# Minibinder variants against an HPr domain-containing protein

The target was an HPr domain-containing protein from Bacteroidota.

Target sequence: MISKEYIITDPDGIHARPAANLIKIGRKFQSTIQIKKDKDPIELNSMIGLMTLGAKGGDSIMLTIEGEDELEAAQAIEDFFQNELSKP

Starting binder sequence: SRAIRGFVEQFSTIADAIDFLEGLLDDVQDNPTNRRMNRRVEEMLRLIRVRFRVLIRRVRDPREKRDSIRRYRELMRRIEETLEENRHQ

Modelled complex:
């Protein structure tokens, strides 16, 4: 199991395009990927689910990854937060 | 539903709305028997139709406006067709 905290730096939170890309990552791997803001974690496998999370700029979120390919999934998540979310 | 309306009202560009519709299409294609999700997507489409009218006025480039309307109509059609197919499963 891998857990990592990320801070949302975009003042508008996770926009629709980055959100769609994040969901694609969540569906790509065999591992269970969960995202949590303040309360119960949700699975990172649907746009409707991610939308209900309500992450805003400045929010801290916790990613939890568990499964046979958890290392690969964790790297893809890291790349997303370093590259995809910060792109214009 | 109040959270959903608030999220849709936060879209500031046509690209946001189009990307969101692509995510909704994936949701209903991947979960054909999830009745709650399908019903939620139906509800969301109604809100997006209203929001789209606002967002399209912000597009000044005529080519971009035409391309955005075309893509929007295609996505709406595909989502609605998928939802209809899902009702019969």
């Amino acid at each position: 199991m891998i857990s990592k905290e990320y801070i949302i730096t975009d003042p508008d939170g996770i926009h629709a395009r980055p959100a769609a890309n994040l969901i694609k990552i969540g569906r790509k791997f065999q591992s269970t990927i969960q995202i949590k803001k303040d309360k119960d974690p949700i699975e990172l496998n649907s746009m409707i689910g991610l939308m209900t999370l309500g992450a805003k700029g400045g929010d801290s979120i916790m990613l939890t990854i568990e499964g046979e390919d958890e290392l690969e999934a964790a790297q893809a998540i890291e790349d997303f937060f370093q590259n995809e979310l910060s792109k214009p | 539903s109040r959270a959903i309306r608030g999220f849709v009202e936060q879209f500031s560009t046509i690209a946001d709305a189009i990307d969101f519709l692509e995510g909704l299409l994936d949701d209903v294609q991947d979960n054909p028997t999830n009745r709650r999700m399908n019903r939620r997507v139906e509800e969301m489409l109604r809100l997006i139709r209203v929001r789209f009218r606002v967002l399209i006025r912000r597009v000044r480039d005529p080519r971009e406006k035409r391309d955005s309307i075309r893509r929007y109509r295609e996505l709406m059609r595909r989502i609605e067709e998928t939802l209809e197919e899902n009702r019969h499963q």

All structures and binding outcomes described here were computed, and none was measured.

## Trial 1: R40L

R40L replaced an arginine in helix 3 of the starting binder, which had no reliably modelled position on the target. Predicted affinity increased, and the variant became the running best. Leu40 packed against target Ile48, suggesting that this hydrophobic side chain preferred a nonpolar neighbour to a charged one.

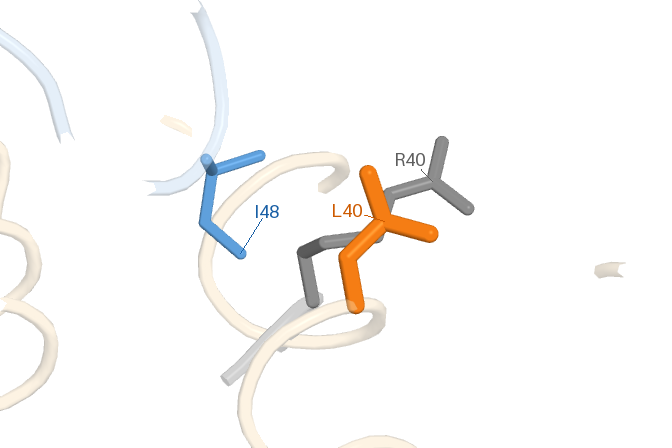
R40L beside target Ile48, with the old side chain in gray, the new one in orange and the target residue in blue. Dashes in these pictures mark polar contacts in a single prediction; the text follows the consensus of the predictions, so the two can differ.

## Trial 2: D27L

D27L removed a helix 2 aspartate that lay against target Ser46 and Met47 and hydrogen-bonded to Ser46 and the backbone of Met47 and Ile48. Predicted affinity fell sharply, and Asp27 was kept. The variant could not be placed reliably, probably because leucine cannot accept those hydrogen bonds.

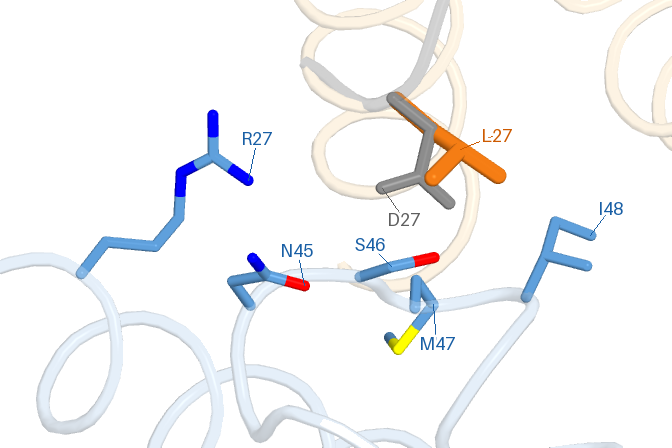
D27L laid onto the earlier pose, near target Arg27, Ser46, Met47 and Ile48.

## Trial 3: D30P

Binder Asp30, also in helix 2, formed a salt bridge with target Arg27. The mutation D30P ranked lower than the running best and was dropped. Its binding geometry was uncertain. Proline removes the charge and tends to disrupt helices, and either effect could have been responsible.

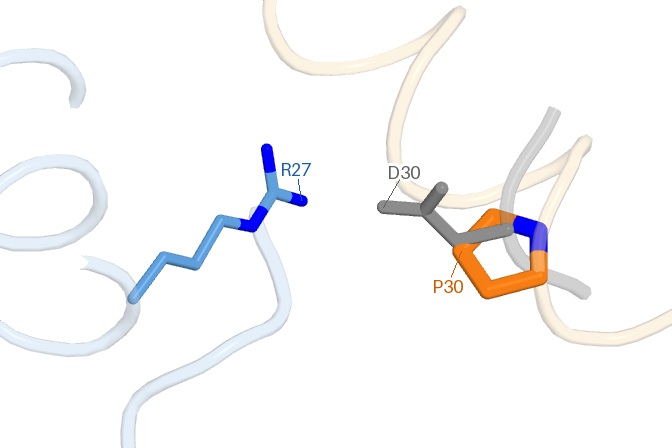
D30P shown with target Arg27.

## Trial 4: D19N

D19N neutralized a helix 2 aspartate that had been salt-bridged to target Arg17. Predicted affinity was essentially unchanged, so the running best stood.

Asn19 instead hydrogen-bonded to target Lys24 and rested against it. Elsewhere, binder Asp16 gained contact with target Arg17, while binder Ile4 lost contact with target Met51. The salt bridge was apparently either dispensable or offset by the new contacts.

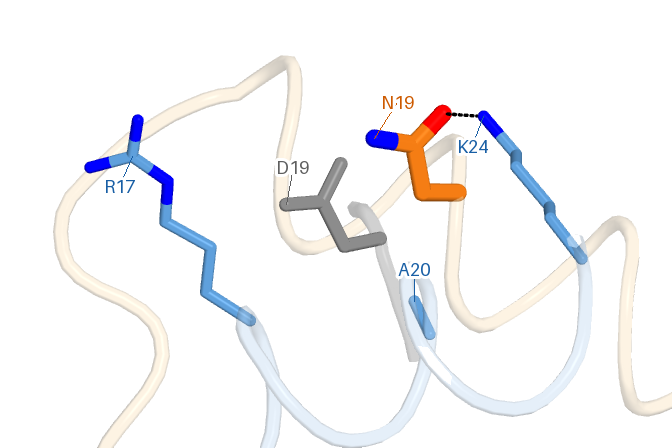
D19N with target Arg17, Ala20 and Lys24.

## Trial 5: M37L

M37L exchanged a helix 3 methionine, which leaned on target Ile48, for a shorter, branched side chain. The mutation was expected to reduce affinity and was not kept. Leu37 only grazed target Ser46, so hydrophobicity alone seemed insufficient without methionine's reach and flexibility.

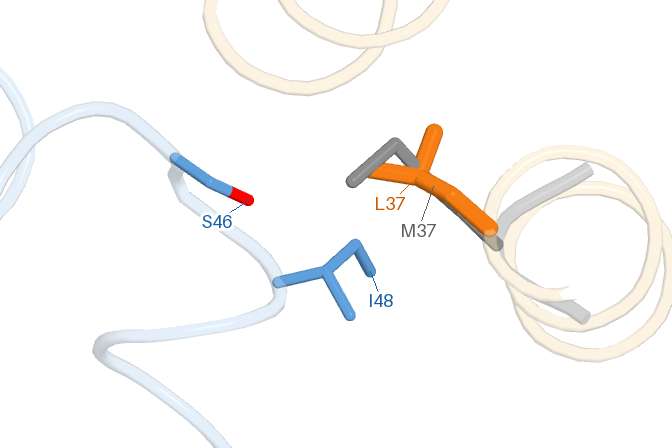
M37L near target Ser46 and Ile48.

## Trial 6: D27N

D27N put an amide in place of the binder carboxylate that hydrogen-bonded to target Ser46 and the backbone of Met47 and Ile48. The variant ranked far lower and was discarded. No dependable model of the complex emerged. Because asparagine is close to aspartate in size, the result pointed to a need for the negative charge or for both acceptor oxygens.

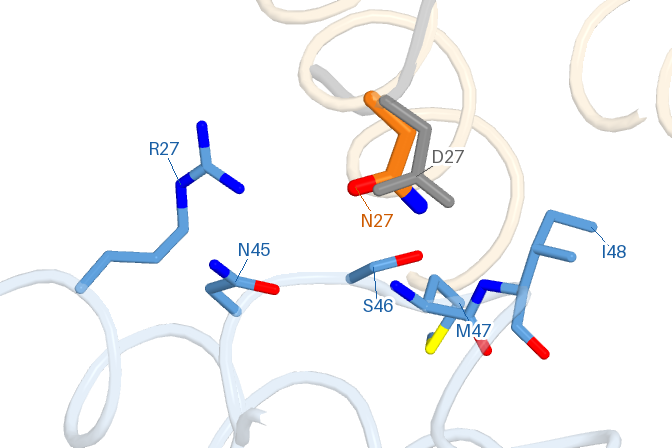
D27N overlaid on the earlier pose, with target Arg27, Ser46, Met47 and Ile48.

## Trial 7: M37E

M37E introduced a negative charge where binder Met37 met target Ile48. Predicted affinity decreased, and the methionine stayed. The variant's placement was too uncertain to assign contacts. Glutamate has length but is charged, while leucine was nonpolar but shorter, so this position probably needed both reach and hydrophobicity.

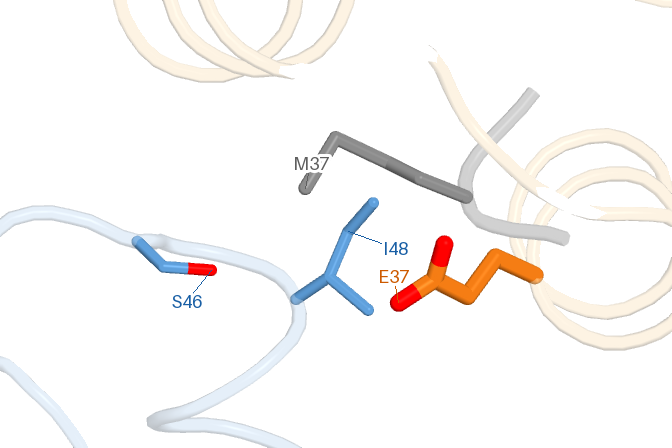
M37E beside target Ser46 and Ile48.

## Trial 8: F7Y/L24K

F7Y/L24K altered binder Phe7 in helix 1, which contacted target His15, Ala16 and Met51, and binder Leu24 in helix 2, which contacted target Ile48. Predicted affinity fell steeply, and neither mutation was retained.

The binder no longer had a well-defined position. An added hydroxyl or a charged lysine could each be costly in a largely nonpolar contact, but their effects were not separated.

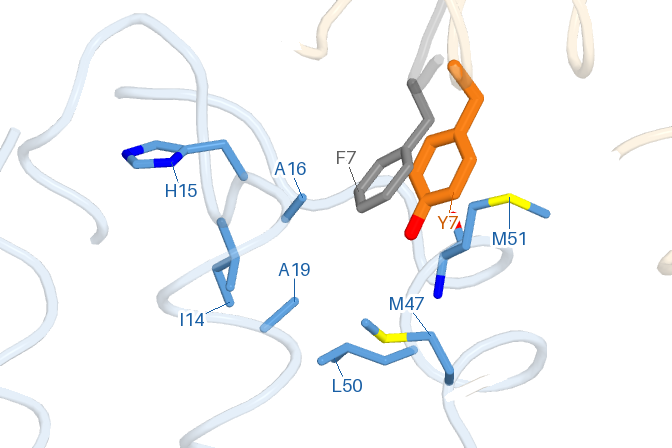
F7Y laid onto the earlier pose, among target residues including His15, Ala16 and Met51.

## Trial 9: I4E/L24P

I4E/L24P replaced binder Ile4 in helix 1, which touched target Met51, along with binder Leu24, which touched target Ile48. The pair ranked lower and was set aside. The modelled complex was again unreliable. A charge beside Met51, a proline distorting helix 2, or lost packing at either site could have explained the result.

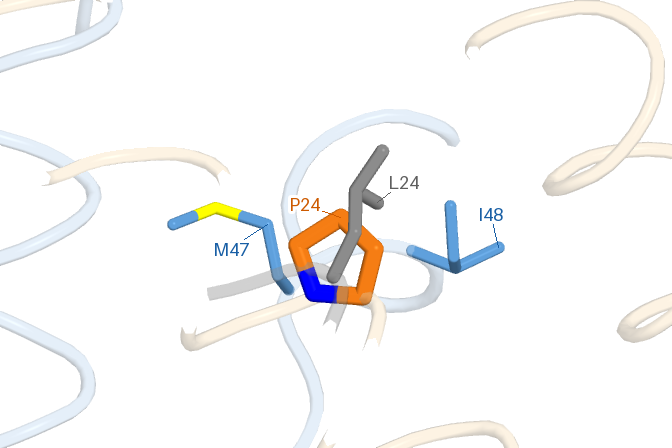
L24P with target Met47 and Ile48.

## Trial 10: Q10R/D19L

Before Q10R/D19L, binder Gln10 in helix 1 hydrogen-bonded to the backbone of target Asp12, and binder Asp19 paired with target Arg17. Predicted affinity rose, and both mutations entered the running best.

Arg10 made only marginal contact with Asp12, whereas Leu19 settled against target Arg17 and Ala20. Nonpolar packing may have been worth more than the salt bridge, which had also been lost without cost in trial 4. Neither mutation was tested alone, however, so the gain belonged to the pair.

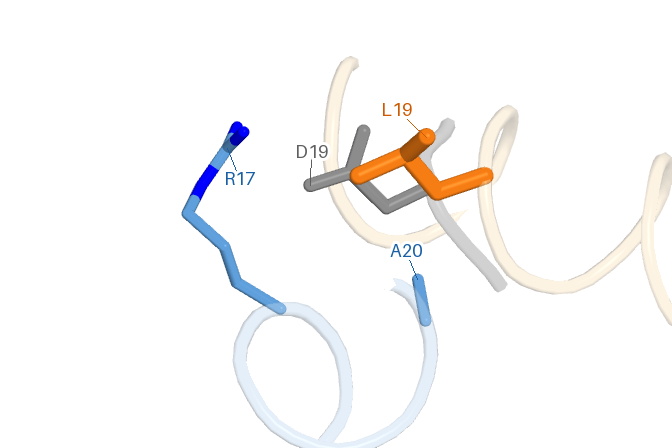
D19L beside target Arg17 and Ala20.

## Trial 11: M44A

M44A trimmed a helix 3 methionine that rested on target Met51. The variant ranked higher and became the running best. Ala44 merely brushed target Ile48, but binder Phe7 gained contact with target Ala19. Removing bulk may have let the binder seat better elsewhere.

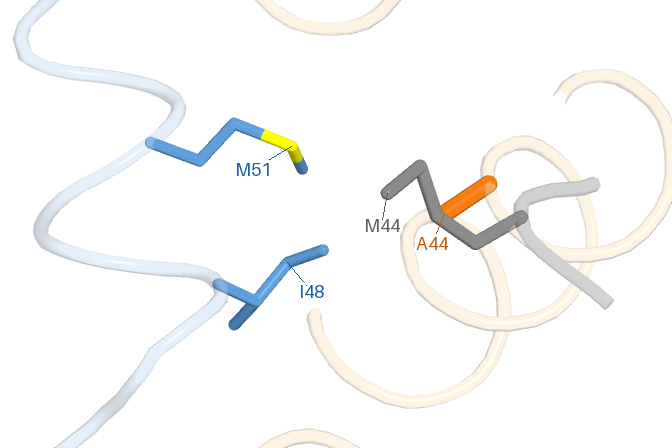
M44A with target Ile48 and Met51.

## Trial 12: V41I

V41I slightly enlarged a helix 3 valine that contacted target Ile48. Predicted affinity held about steady, and Val41 was retained. Ile41 kept the same partner, while binder Ile4, Phe7 and Arg10 lost contact with target Met51, Ala19 and Asp12, respectively. The extra carbon seemed tolerated but offered no net benefit.

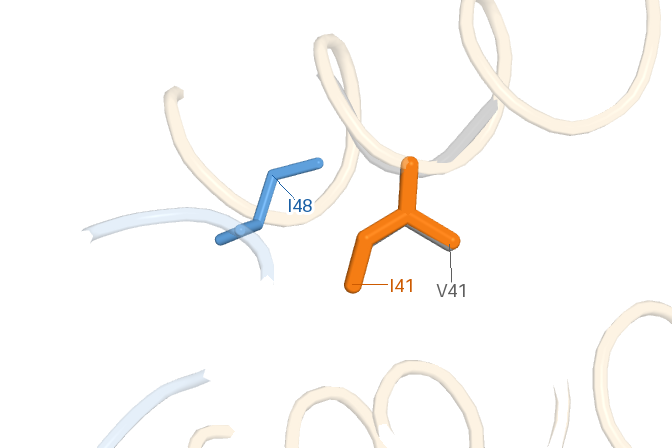
V41I next to target Ile48.

## Trial 13: D27N

D27N was applied to the updated running best, where binder Asp27 formed a salt bridge with target Arg27, lay against Ser46 and Met47, and hydrogen-bonded to the backbone of Met47 and Ile48. A large decrease in predicted affinity followed, and the aspartate remained.

Asn27 preserved the backbone hydrogen bonds and touched Ile48, but lost the salt bridge and the packing against Ser46 and Met47. A new salt bridge between binder Arg10 and target Asp12 did not compensate. With trials 2 and 6, this suggested that the carboxylate's charge mattered beyond its hydrogen bonds.

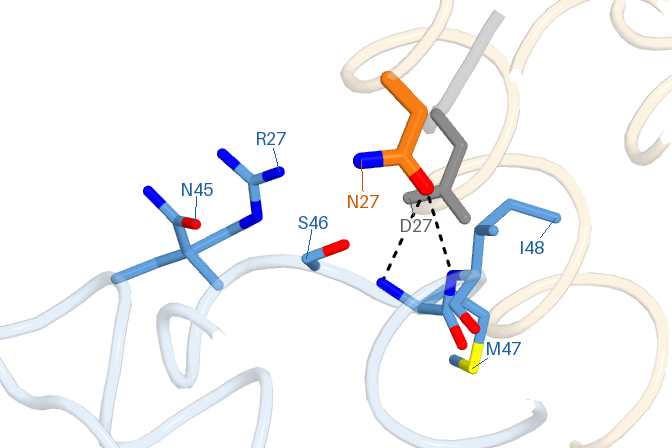
D27N among target Arg27, Ser46, Met47 and Ile48.

## Trial 14: V41Y/A44I

V41Y/A44I enlarged two helix 3 residues: Val41, which sat against target Ile48, and Ala44, which scarcely reached it. The pair was expected to reduce affinity greatly and was rejected.

Both new side chains contacted Ile48, Ile44 also reached target Met51, and binder Asp27 regained its hydrogen bond to target Ser46. However, binder Leu40 lost Ile48 and binder Phe7 lost target Ala19. Crowding from either or both mutations may have displaced more useful packing.

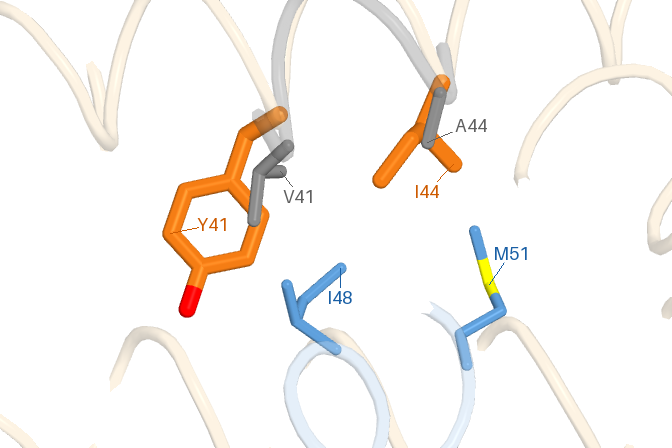
V41Y/A44I with target Ile48 and Met51.

## Trial 15: A3S/I4K

A3S/I4K made helix 1 more polar where binder Ala3 touched target Thr52 and binder Ile4 touched target Met51. The variant ranked about level with the running best and was not carried forward.

Ser3 lightly contacted target Gly54, and Lys4 still lay against Met51. Binder Ala44 also gained Met51, while binder Phe7 lost target Ala19. Lysine's aliphatic stem plausibly stood in for isoleucine.

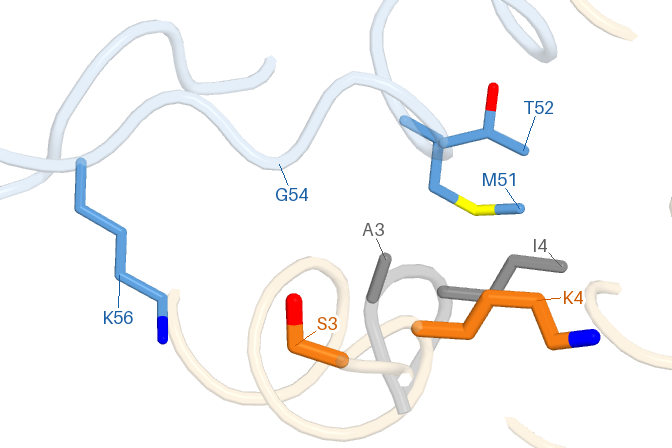
A3S/I4K near target Met51, Thr52, Gly54 and Lys56.

## Trial 16: F20V

F20V replaced a helix 2 phenylalanine that pressed against target Met47 and Met51. Predicted affinity rose substantially, making this the running best. Val20 kept both partners and added target Ala16, while binder Ile4 gained target Thr52. The aromatic ring had probably been too bulky for a close fit.

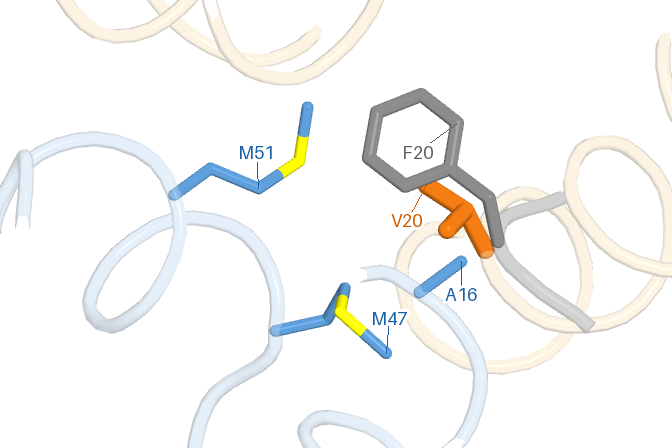
F20V with target Ala16, Met47 and Met51.

## The best design

The best design overall came from trial 16 and carried Q10R/D19L/F20V/R40L/M44A. It ranked far higher than the starting binder, and its interface was predicted with confidence.

Final binder sequence: SRAIRGFVERFSTIADAILVLEGLLDDVQDNPTNRRMNRLVEEALRLIRVRFRVLIRRVRDPREKRDSIRRYRELMRRIEETLEENRHQ

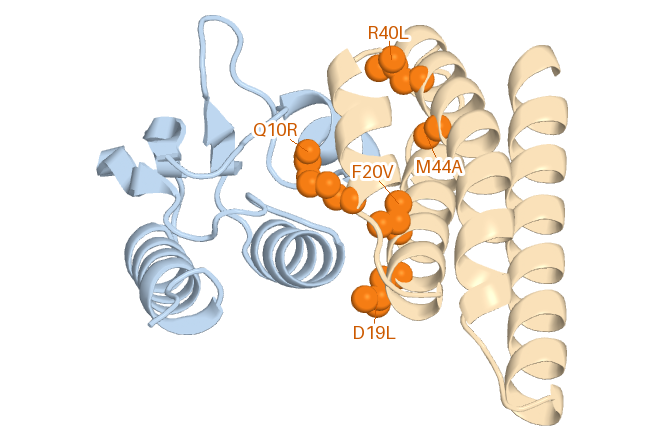
The final complex, with the target in pale blue, the binder in pale orange and side chains that differ from the start as orange spheres.

## What the target wanted from a binder

The predictions favored a nonpolar binder face covering target Met47, Ile48 and Met51. Binder Ile4, Leu24, Met37, Leu40 and Val41 surrounded Ile48, with leucine preferred over arginine at position 40 and a long, flexible, nonpolar side chain at 37. Binder Phe7 spanned target His15, Ala16, Ala19 and Met51. Nearby, binder Phe11 and Asp16 met target Ala16, and binder Leu19 covered target Arg17 and Ala20.

The clearest polar preference was for aspartate at binder position 27, engaging target Arg27 and the backbone of Met47 and Ile48. Even asparagine was a poor substitute, whereas position 19 did not need its charge.

Small side chains were favored near target Met51, with valine ranking above phenylalanine at binder position 20 and alanine above methionine at 44. The predictions argued against proline at 30 and against leucine or glutamate at 37. On the weaker evidence of paired mutations, they also discouraged lysine or proline at 24, tyrosine at 7, glutamate at 4, and enlarging 41 and 44 together.